# Side-chain replacements in a minibinder against a Uma2 family endonuclease

The target was a Uma2 family endonuclease from Bacteroidota.

Target sequence: MGRELDKTFGKTKCKMYAAPFDVRLIDFKKSTDDNQITSVVLPDLCVVCDITKLDDKGCIGAPNLIIEIMAPGNSKREMTLKFDLYQENRVSEYWIVNQSDKAILVYVLKDDKYIGLKPFTEDCKIESPTFPKLKFAVKNIFKQ

Starting binder: MSEKFRRALARAYAERGFQVFFGSDSTGAANLYAKIAAKYGIKKVTKLKLSEKDGKIKVLATDENGEEVKVDFDSLDKDSQEQIKEILKNN

The predicted pose of the binder on its target:
């Protein structure tokens, strides 16, 4: 039997983590004469495909996907700061779930910059560019 | 509502062969966030920035409005101090 049974592409695993789950990132915007500035966030959900980034405390470095769920009253400034932090750390895909507007904003990293997709509203089926099998009707998360 | 979205997304991942994991408040930065919020009268801490300069540890907490609050590292309890030291050592 001379057939080579090498790697099967169907065994790639990514792990999803729900908060609380520590993500430790380098804050490039504020690094100066200090040693590296480390930002610690607890995203509502994240997906990590590189298991070498996982330790017993959480994730060191950028997850592939971060999902932040806005509560009523969350500030635009807070979300802008997180947008910049995740872009600088090269998080591949970033979702902002706006519960008030029942909409999902999706940002995908292209050439070190986030490109925003058209907002996904209740009449839409959301589909992750990074995880094409992750898709569902947006209205389903807002059903009673 | 956020819990409903979390469940929907976790279900979609599980149906696609992804594993979903949940963290523990007792072992992560969530406790540190809560202690700092209580000590400084902050409604919600959304990010901690940690660094070391000239042998001194600097801690900045970001509130839900995006405003930074300087946190006195020496005023934190022993467990919080050690947790911050571990984060800085492992980055």
């Amino acid at each position: 039997m001379g057939r080579e049974l090498d790697k099967t592409f169907g065994k790639t695993k990514c792990k999803m983590y729900a908060a609380p789950f520590d993500v430790r990132l380098i804050d490039f915007k504020k690094s100066t004469d200090d040693n590296q500035i480390t930002s610690v966030v607890l995203p509502d959900l994240c997906v990590v495909c590189d298991i070498t980034k996982l330790d017993d405390k959480g994730c060191i470095g950028a997850p592939n996907l971060i999902i932040e769920i806005m509560a009523p009253g969350n500030s635009k400034r807070e979300m802008t700061l997180k947008f910049d932090l995740y872009q600088e750390n090269r998080v591949s895909e970033y979702w902002i779930v706006n519960q008030s507007d029942k909409a999902i904003l999706v940002y995908v990293l292209k050439d070190d910059k986030y490109i925003g997709l058209k907002p996904f509203t209740e009449d839409c089926k959301i589909e992750s560019p990074t995880f094409p099998k992750l898709k569902f009707a947006v209205k389903n998360i807002f059903k009673q | 509502m956020s819990e409903k979205f979390r469940r929907a997304l976790a279900r979609a991942y599980a149906e696609r062969g992804f594993q979903v994991f949940f963290g523990s408040d007792s072992t992560g930065a969530a406790n540190l966030y809560a202690k700092i919020a209580a000590k400084y009268g902050i409604k919600k801490v959304t990010k901690l920035k940690l660094s070391e300069k000239d042998g001194k540890i600097k801690v900045l907490a970001t509130d839900e409005n995006g405003e930074e609050v300087k946190v006195d590292f020496d005023s934190l309890d022993k467990d919080s101090q050690e947790q911050i030291k571990e984060i800085l050592k492992n980055n």

Every structure here was predicted, and every effect on binding was a computational judgment of the modelled interface, with nothing measured.

## Trial 1: N65F and L88H

Together, N65F and L88H were predicted to be deleterious. In a binder loop, N65 had only grazed target S75, R77 and E78, and F65 made a backbone hydrogen bond to S75, which requires no aromatic ring. Position 88 in helix 3 stayed peripheral, but neighboring binder I87 lost its packing against target V40. Neither replacement could be blamed alone.

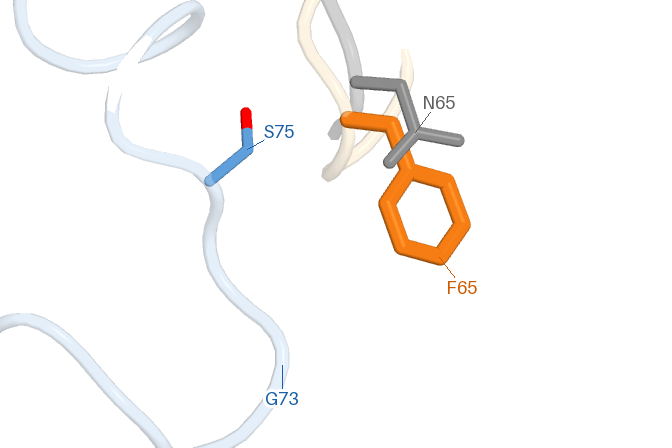
N65F near target G73 and S75, with the old side chain gray, the new one orange and target residues blue. Here and below, any dashes link polar atoms that lie close in one sampled model; the text goes by what most predictions agree on, which may be fewer bonds.

## Trial 2: A10N and V20I

The pair A10N and V20I was expected to hurt badly. In helix 1, N10 lost alanine's light touch on target M16, and in strand 1, I20 only brushed that methionine where valine had rested against it. Binder L9 also lost target I67. The space around M16 may suit small nonpolar residues, although the two effects were not separated.

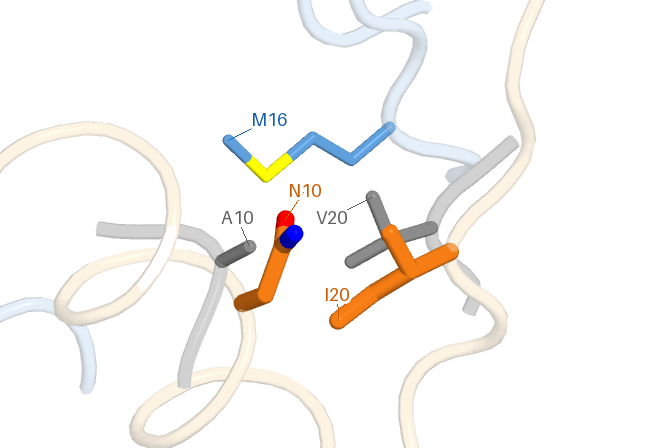
V20I and A10N around target M16.

## Trial 3: L9K and E64P

Combining L9K with E64P was predicted to be strongly deleterious. Binder L9 in helix 1 had nestled against target L45, I67 and F136, while loop residue E64 hardly reached the target. The variant could not be placed reliably. A charge in that greasy patch was a plausible cause, but proline might also have strained the loop.

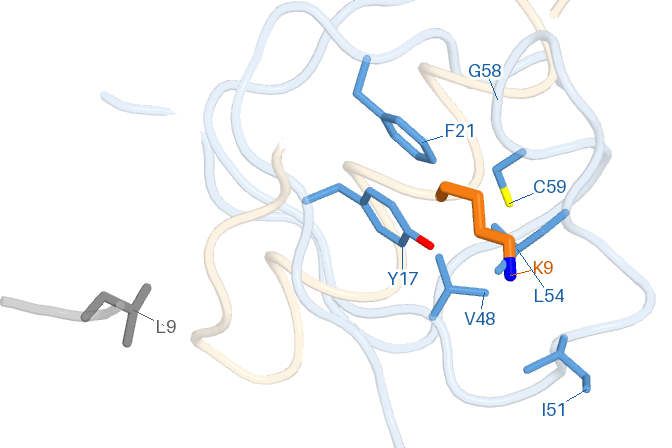
L9K laid onto the earlier pose, with target residues including Y17, F21 and V48.

## Trial 4: I87D

On its own, I87D was expected to hurt severely. The helix 3 isoleucine had leaned on target R24 and V40, and with aspartate there was no trustworthy binding arrangement. Despite the nearby arginine, this position apparently needed nonpolar packing more than an opposite charge.

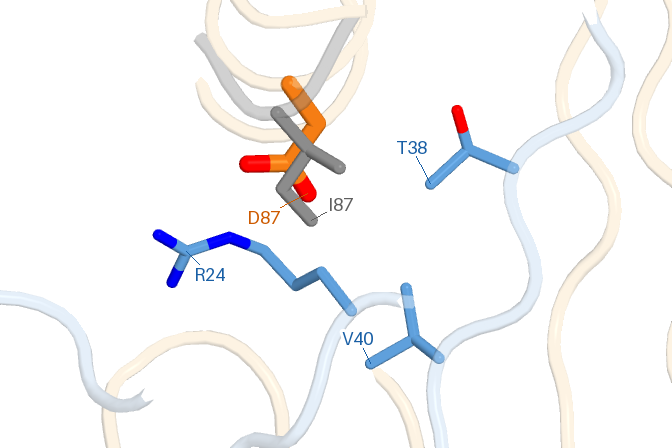
I87D laid onto the earlier pose beside target R24, T38 and V40.

## Trial 5: K49Y

K49Y was predicted to be highly deleterious. The strand 2 lysine had lain against target I37, close to the like charge of target K30. Removing that repulsion might have seemed useful, yet the tyrosine variant's placement was uncertain, and the contacts did not explain why.

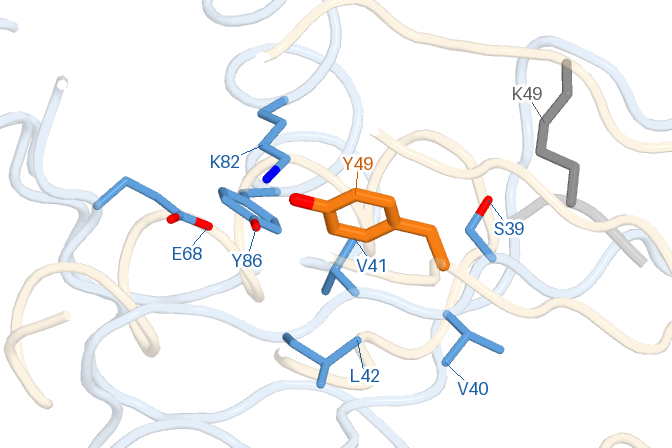
K49Y laid onto the earlier pose, with target residues including S39, V40 and V41.

## Trial 6: F5K

The helix 1 replacement F5K was expected to hurt considerably. Phenylalanine had covered target I69, V97 and I141. Lysine still reached I69 and I141, along with target Q99 and F142, but probably paid a price for bringing charge onto a largely hydrophobic surface. Farther away, binder G23 lost its backbone hydrogen bond with target A18.

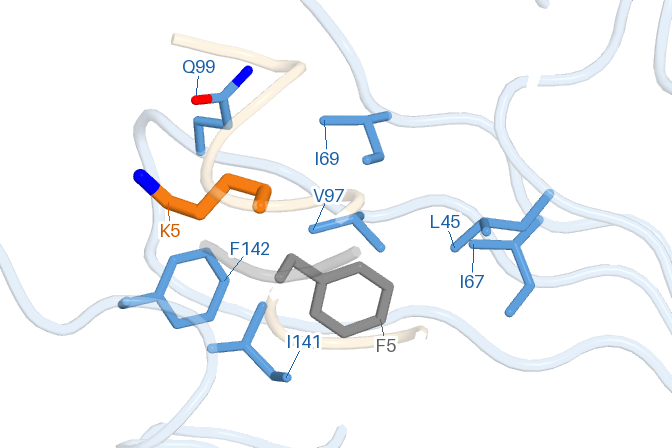
F5K among target I69, V97, Q99, I141 and F142.

## Trial 7: K47M

K47M was predicted to be beneficial, and the variant displaced the starting binder as the parent sequence. In strand 2, lysine had formed a salt bridge with target D27 and touched S39 and V41. Methionine kept V41 and reached target K82 and L85. A flexible, uncharged chain likely suited these neighbors well enough to outweigh the lost ion pair.

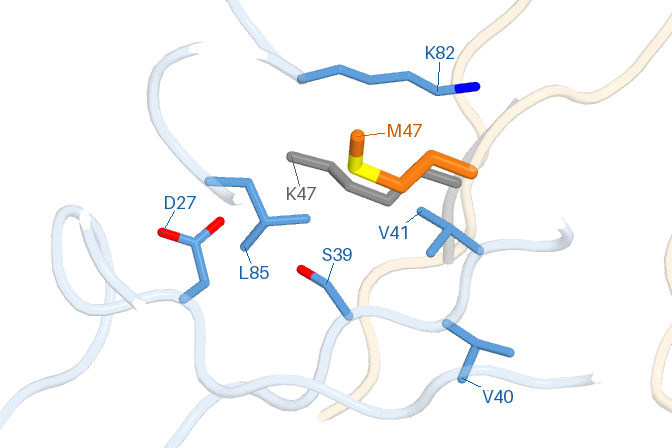
K47M with target D27, S39, V41, K82 and L85.

## Trial 8: R16D and A29N

R16D with A29N was expected to hurt greatly. Binder R16 in helix 1 had contacted target K133 and F136 and hydrogen-bonded to the K135 backbone, while the backbone of A29 in helix 2 had bonded to target D22. Neither new residue held a persistent contact, and the binder shifted. Either replacement could have caused the move.

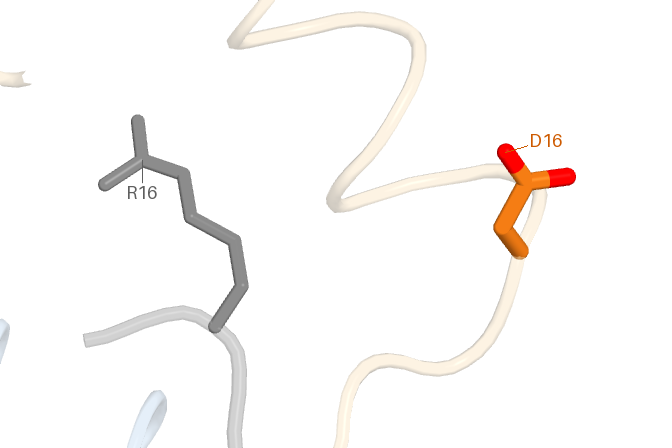
R16D with the old binder laid onto the new pose and no target residue close enough to draw.

## Trial 9: E64A

The prediction for E64A was neutral, so the parent sequence was kept. The loop glutamate had only skimmed target N74, S75 and E78. Alanine gained backbone hydrogen bonding to S75 with no evident benefit, suggesting that this side chain mattered little.

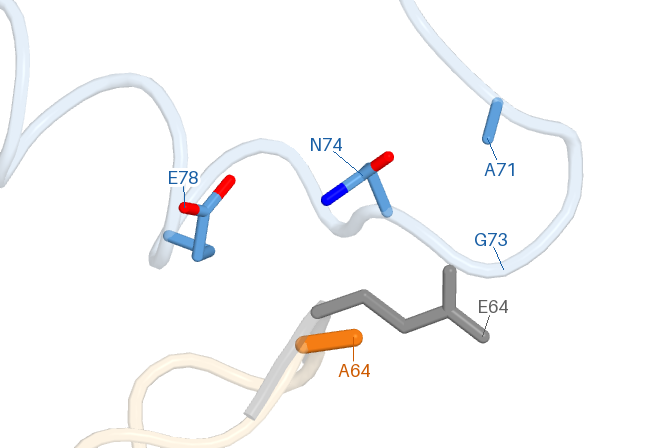
E64A near target A71, G73, N74 and E78.

## Trial 10: F5L and Q19E

F5L plus Q19E was expected to help, and both entered the parent sequence. Leucine preserved phenylalanine's contacts with target I69, Q99, I141 and F142, and E19 in strand 1 preserved the backbone pairing with target M16. Binder E86 newly touched target K57. Such similar contacts did not explain the gain or show which replacement supplied it.

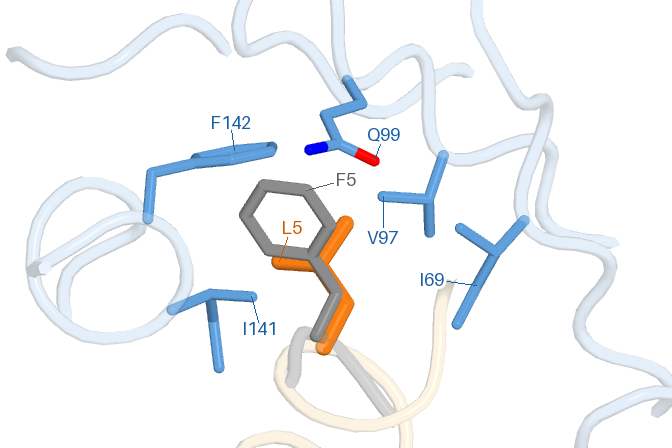
F5L against target I69, Q99, I141 and F142.

## Trial 11: L50Y and I87V

L50Y and I87V were jointly predicted to be neutral and were not retained. In strand 2, Y50 kept the backbone bond to target T38 and added packing on V40. Binder V87 stayed against target R24 and also met T38. A smaller nonpolar residue seemed acceptable at 87, unless the two replacements offset each other.

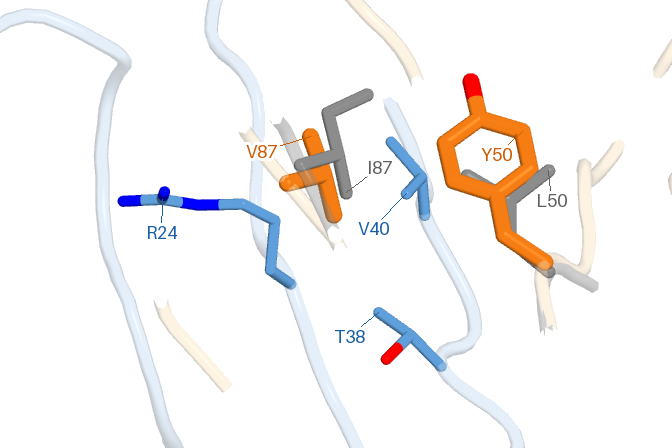
L50Y and I87V beside target R24, T38 and V40.

## Trial 12: Y13F

Y13F was predicted to be beneficial and was carried forward. The helix 1 tyrosine had contacted target M16, V47 and L134, and phenylalanine added target L65, I67, W95 and F136. Dropping the hydroxyl probably let the ring settle into this hydrophobic pocket without burying a polar group. Nearby, binder F18 gained packing against target C14 and V47, and binder E19 formed a salt bridge with target K15.

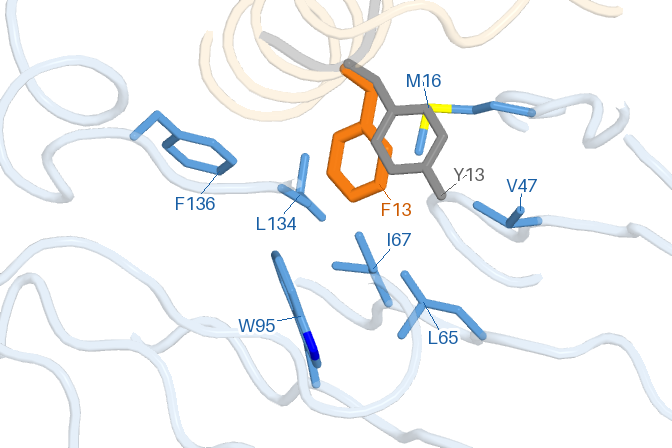
Y13F among target M16, V47, L65, I67, W95, L134 and F136.

## Trial 13: R6L

R6L was expected to make little difference, leaving the parent sequence unchanged. Arginine in helix 1 had lain along target D44, L45 and I69, forming a salt bridge with D44. Leucine still touched D44 and L45, so the charge pair appeared dispensable.

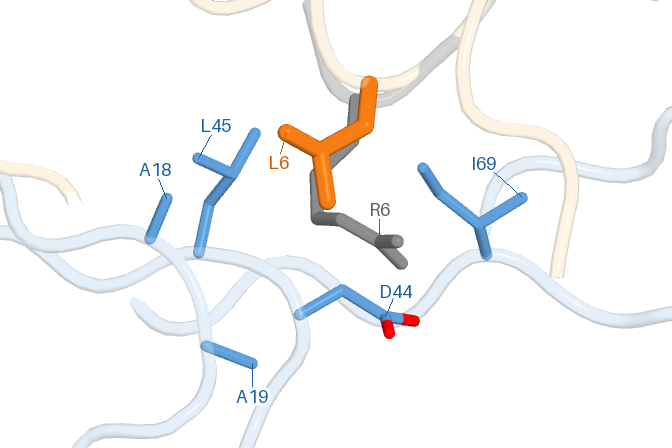
R6L near target D44, L45 and I69.

## Trial 14: S2M and L50N

Pairing S2M with L50N was predicted to be very deleterious. At the start of helix 1, methionine traded serine's hydrogen bond to target Q99 for packing on I69 and A71. Binder N50 kept the backbone bond to target T38, but binder K53 and E68 lost their salt bridges to target D34 and K30. Asparagine's poor fit to strands may have contributed, as may the lost serine bond.

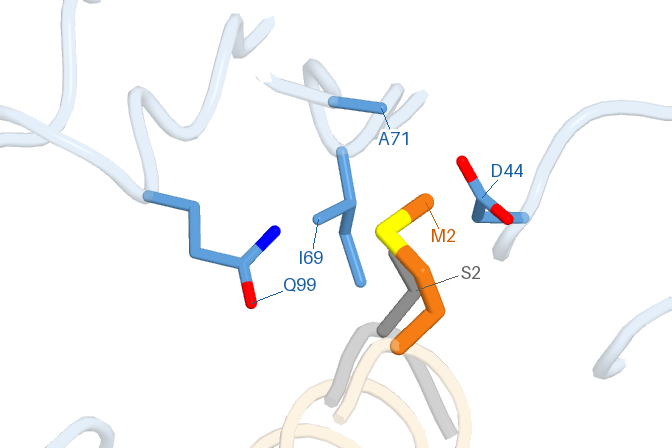
S2M near target D44, I69, A71 and Q99.

## Trial 15: R6K and R16Q

R6K with R16Q was predicted to be neutral, and neither was adopted. Binder K6 lost the salt bridge to target D44 but packed against A18, D44 and L45 and bonded to the A19 backbone. Binder Q16 gave up target F136 while keeping L134 and the hydrogen bond to the K135 backbone. A long hydrogen-bond donor, which aspartate is not, may have been enough at 16.

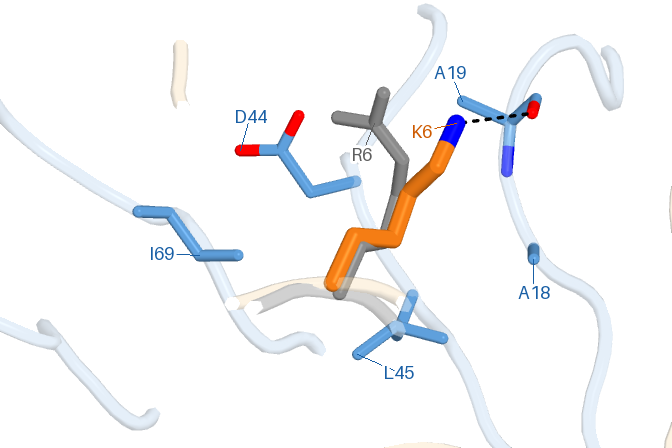
R6K beside target A18, A19, D44 and L45.

## Trial 16: L5Y

L5Y was expected neither to help nor to hurt, so leucine stayed. Tyrosine met the same target residues, I69, Q99 and F142, although binder S2 lost its bond to Q99. The site appeared to accept either aliphatic or aromatic bulk, unlike the charged lysine tried earlier.

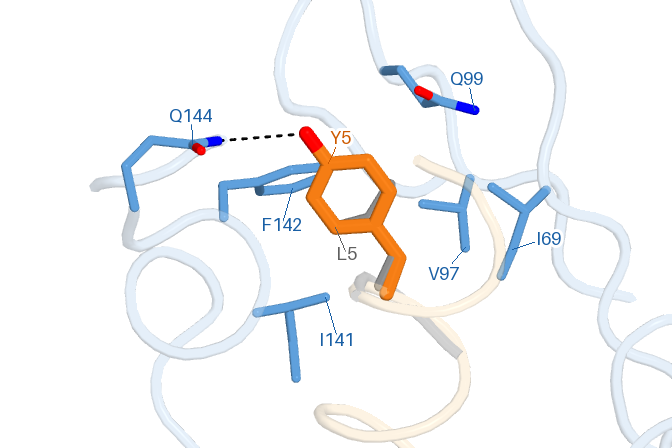
L5Y against target I69, Q99 and F142.

## Trial 17: L9K and E68L

L9K together with E68L was expected to hurt substantially. Binder L9 had contacted target L45, I69, F136 and I141, whereas lysine kept only I69 and hydrogen-bonded to Q99. Binder L5 lost packing too, and L68 in strand 4 could not sustain the salt bridge to target K30. Both variants carrying K9 fared very poorly, which pointed to the charge, although L9K was never tested alone.

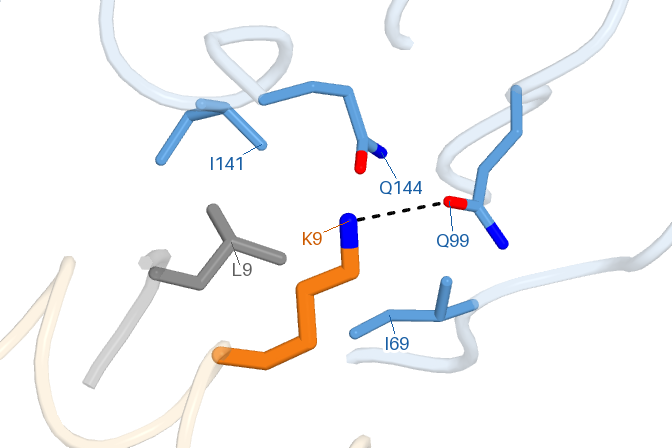
L9K with the old binder laid onto the new pose, near target I69, Q99, I141 and Q144.

## Trial 18: L9M

L9M was predicted to be neutral and was not kept. Methionine retained target L45, F136 and I141 and exchanged I69 for I67 and W95. Because methionine resembles lysine in length and flexibility, this supported the idea that position 9 mainly needed hydrophobicity.

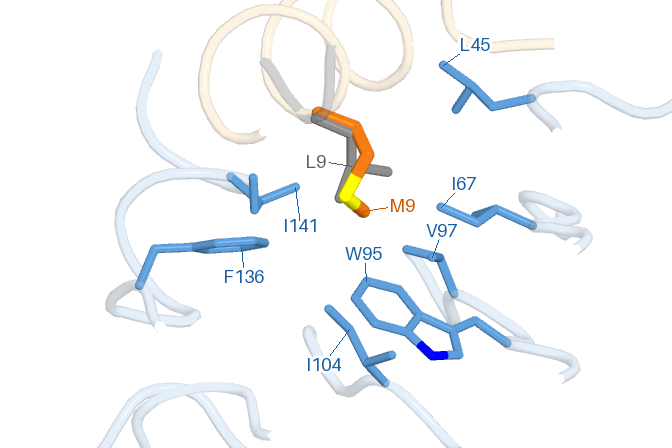
L9M among target L45, I67, W95, F136 and I141.

## Trial 19: L48M

No real change was predicted for L48M, and the parent sequence stood. This strand 2 position kept its backbone hydrogen bond with target V40, and methionine added side-chain contact there. The backbone pairing, available to either residue, was probably the more important part.

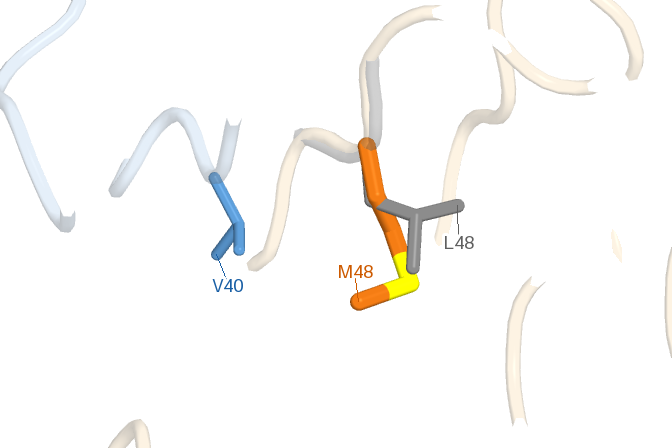
L48M beside target V40.

## The final design and what the predictions favored

The best design carried F5L, Y13F, Q19E and K47M, and its predicted interface was confident and far better than the starting one.

Final sequence: MSEKLRRALARAFAERGFEVFFGSDSTGAANLYAKIAAKYGIKKVTMLKLSEKDGKIKVLATDENGEEVKVDFDSLDKDSQEQIKEILKNN

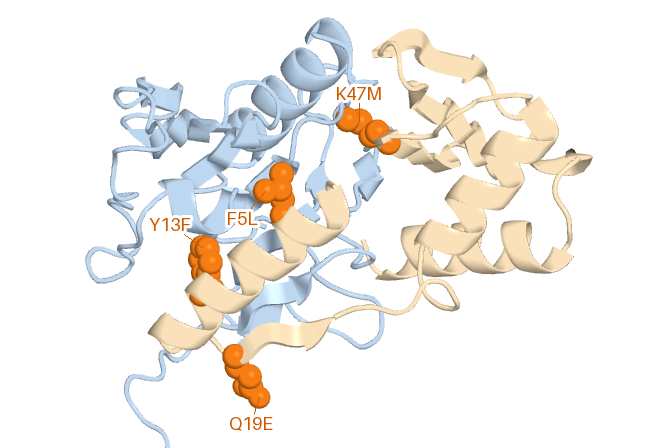
The final complex, with the target pale blue, the binder pale orange and side chains that differ from the start as orange spheres.

The predictions favored a hydrophobic face on binder helix 1: leucine or an aromatic residue at 5, leucine or methionine at 9, and phenylalanine over tyrosine at 13, in the pocket containing target V47, I67 and W95. Binder position 6 tolerated arginine, lysine or leucine, while 16 seemed to need a long donor reaching the target K135 backbone.

Binder strand 1 paired through its backbone with target M16 and A18, and strand 2 with target T38 and V40. Around these pairings, the favored binder had methionine at 47, lysine at 49, a large hydrophobic residue at 50 and a branched nonpolar one at 87. Glutamate at 19 complemented target K15, though its own contribution was never isolated.

The predictions argued against lysine at binder position 5, aspartate at 87 and tyrosine at 49. Less certainly, because they came in paired trials, they also disfavored lysine at 9, aspartate at 16, asparagine at 50 and added bulk beside target M16. Extra contacts alone often brought no predicted gain; the clearest benefits came from removing a charge or hydroxyl where the target offered nonpolar packing.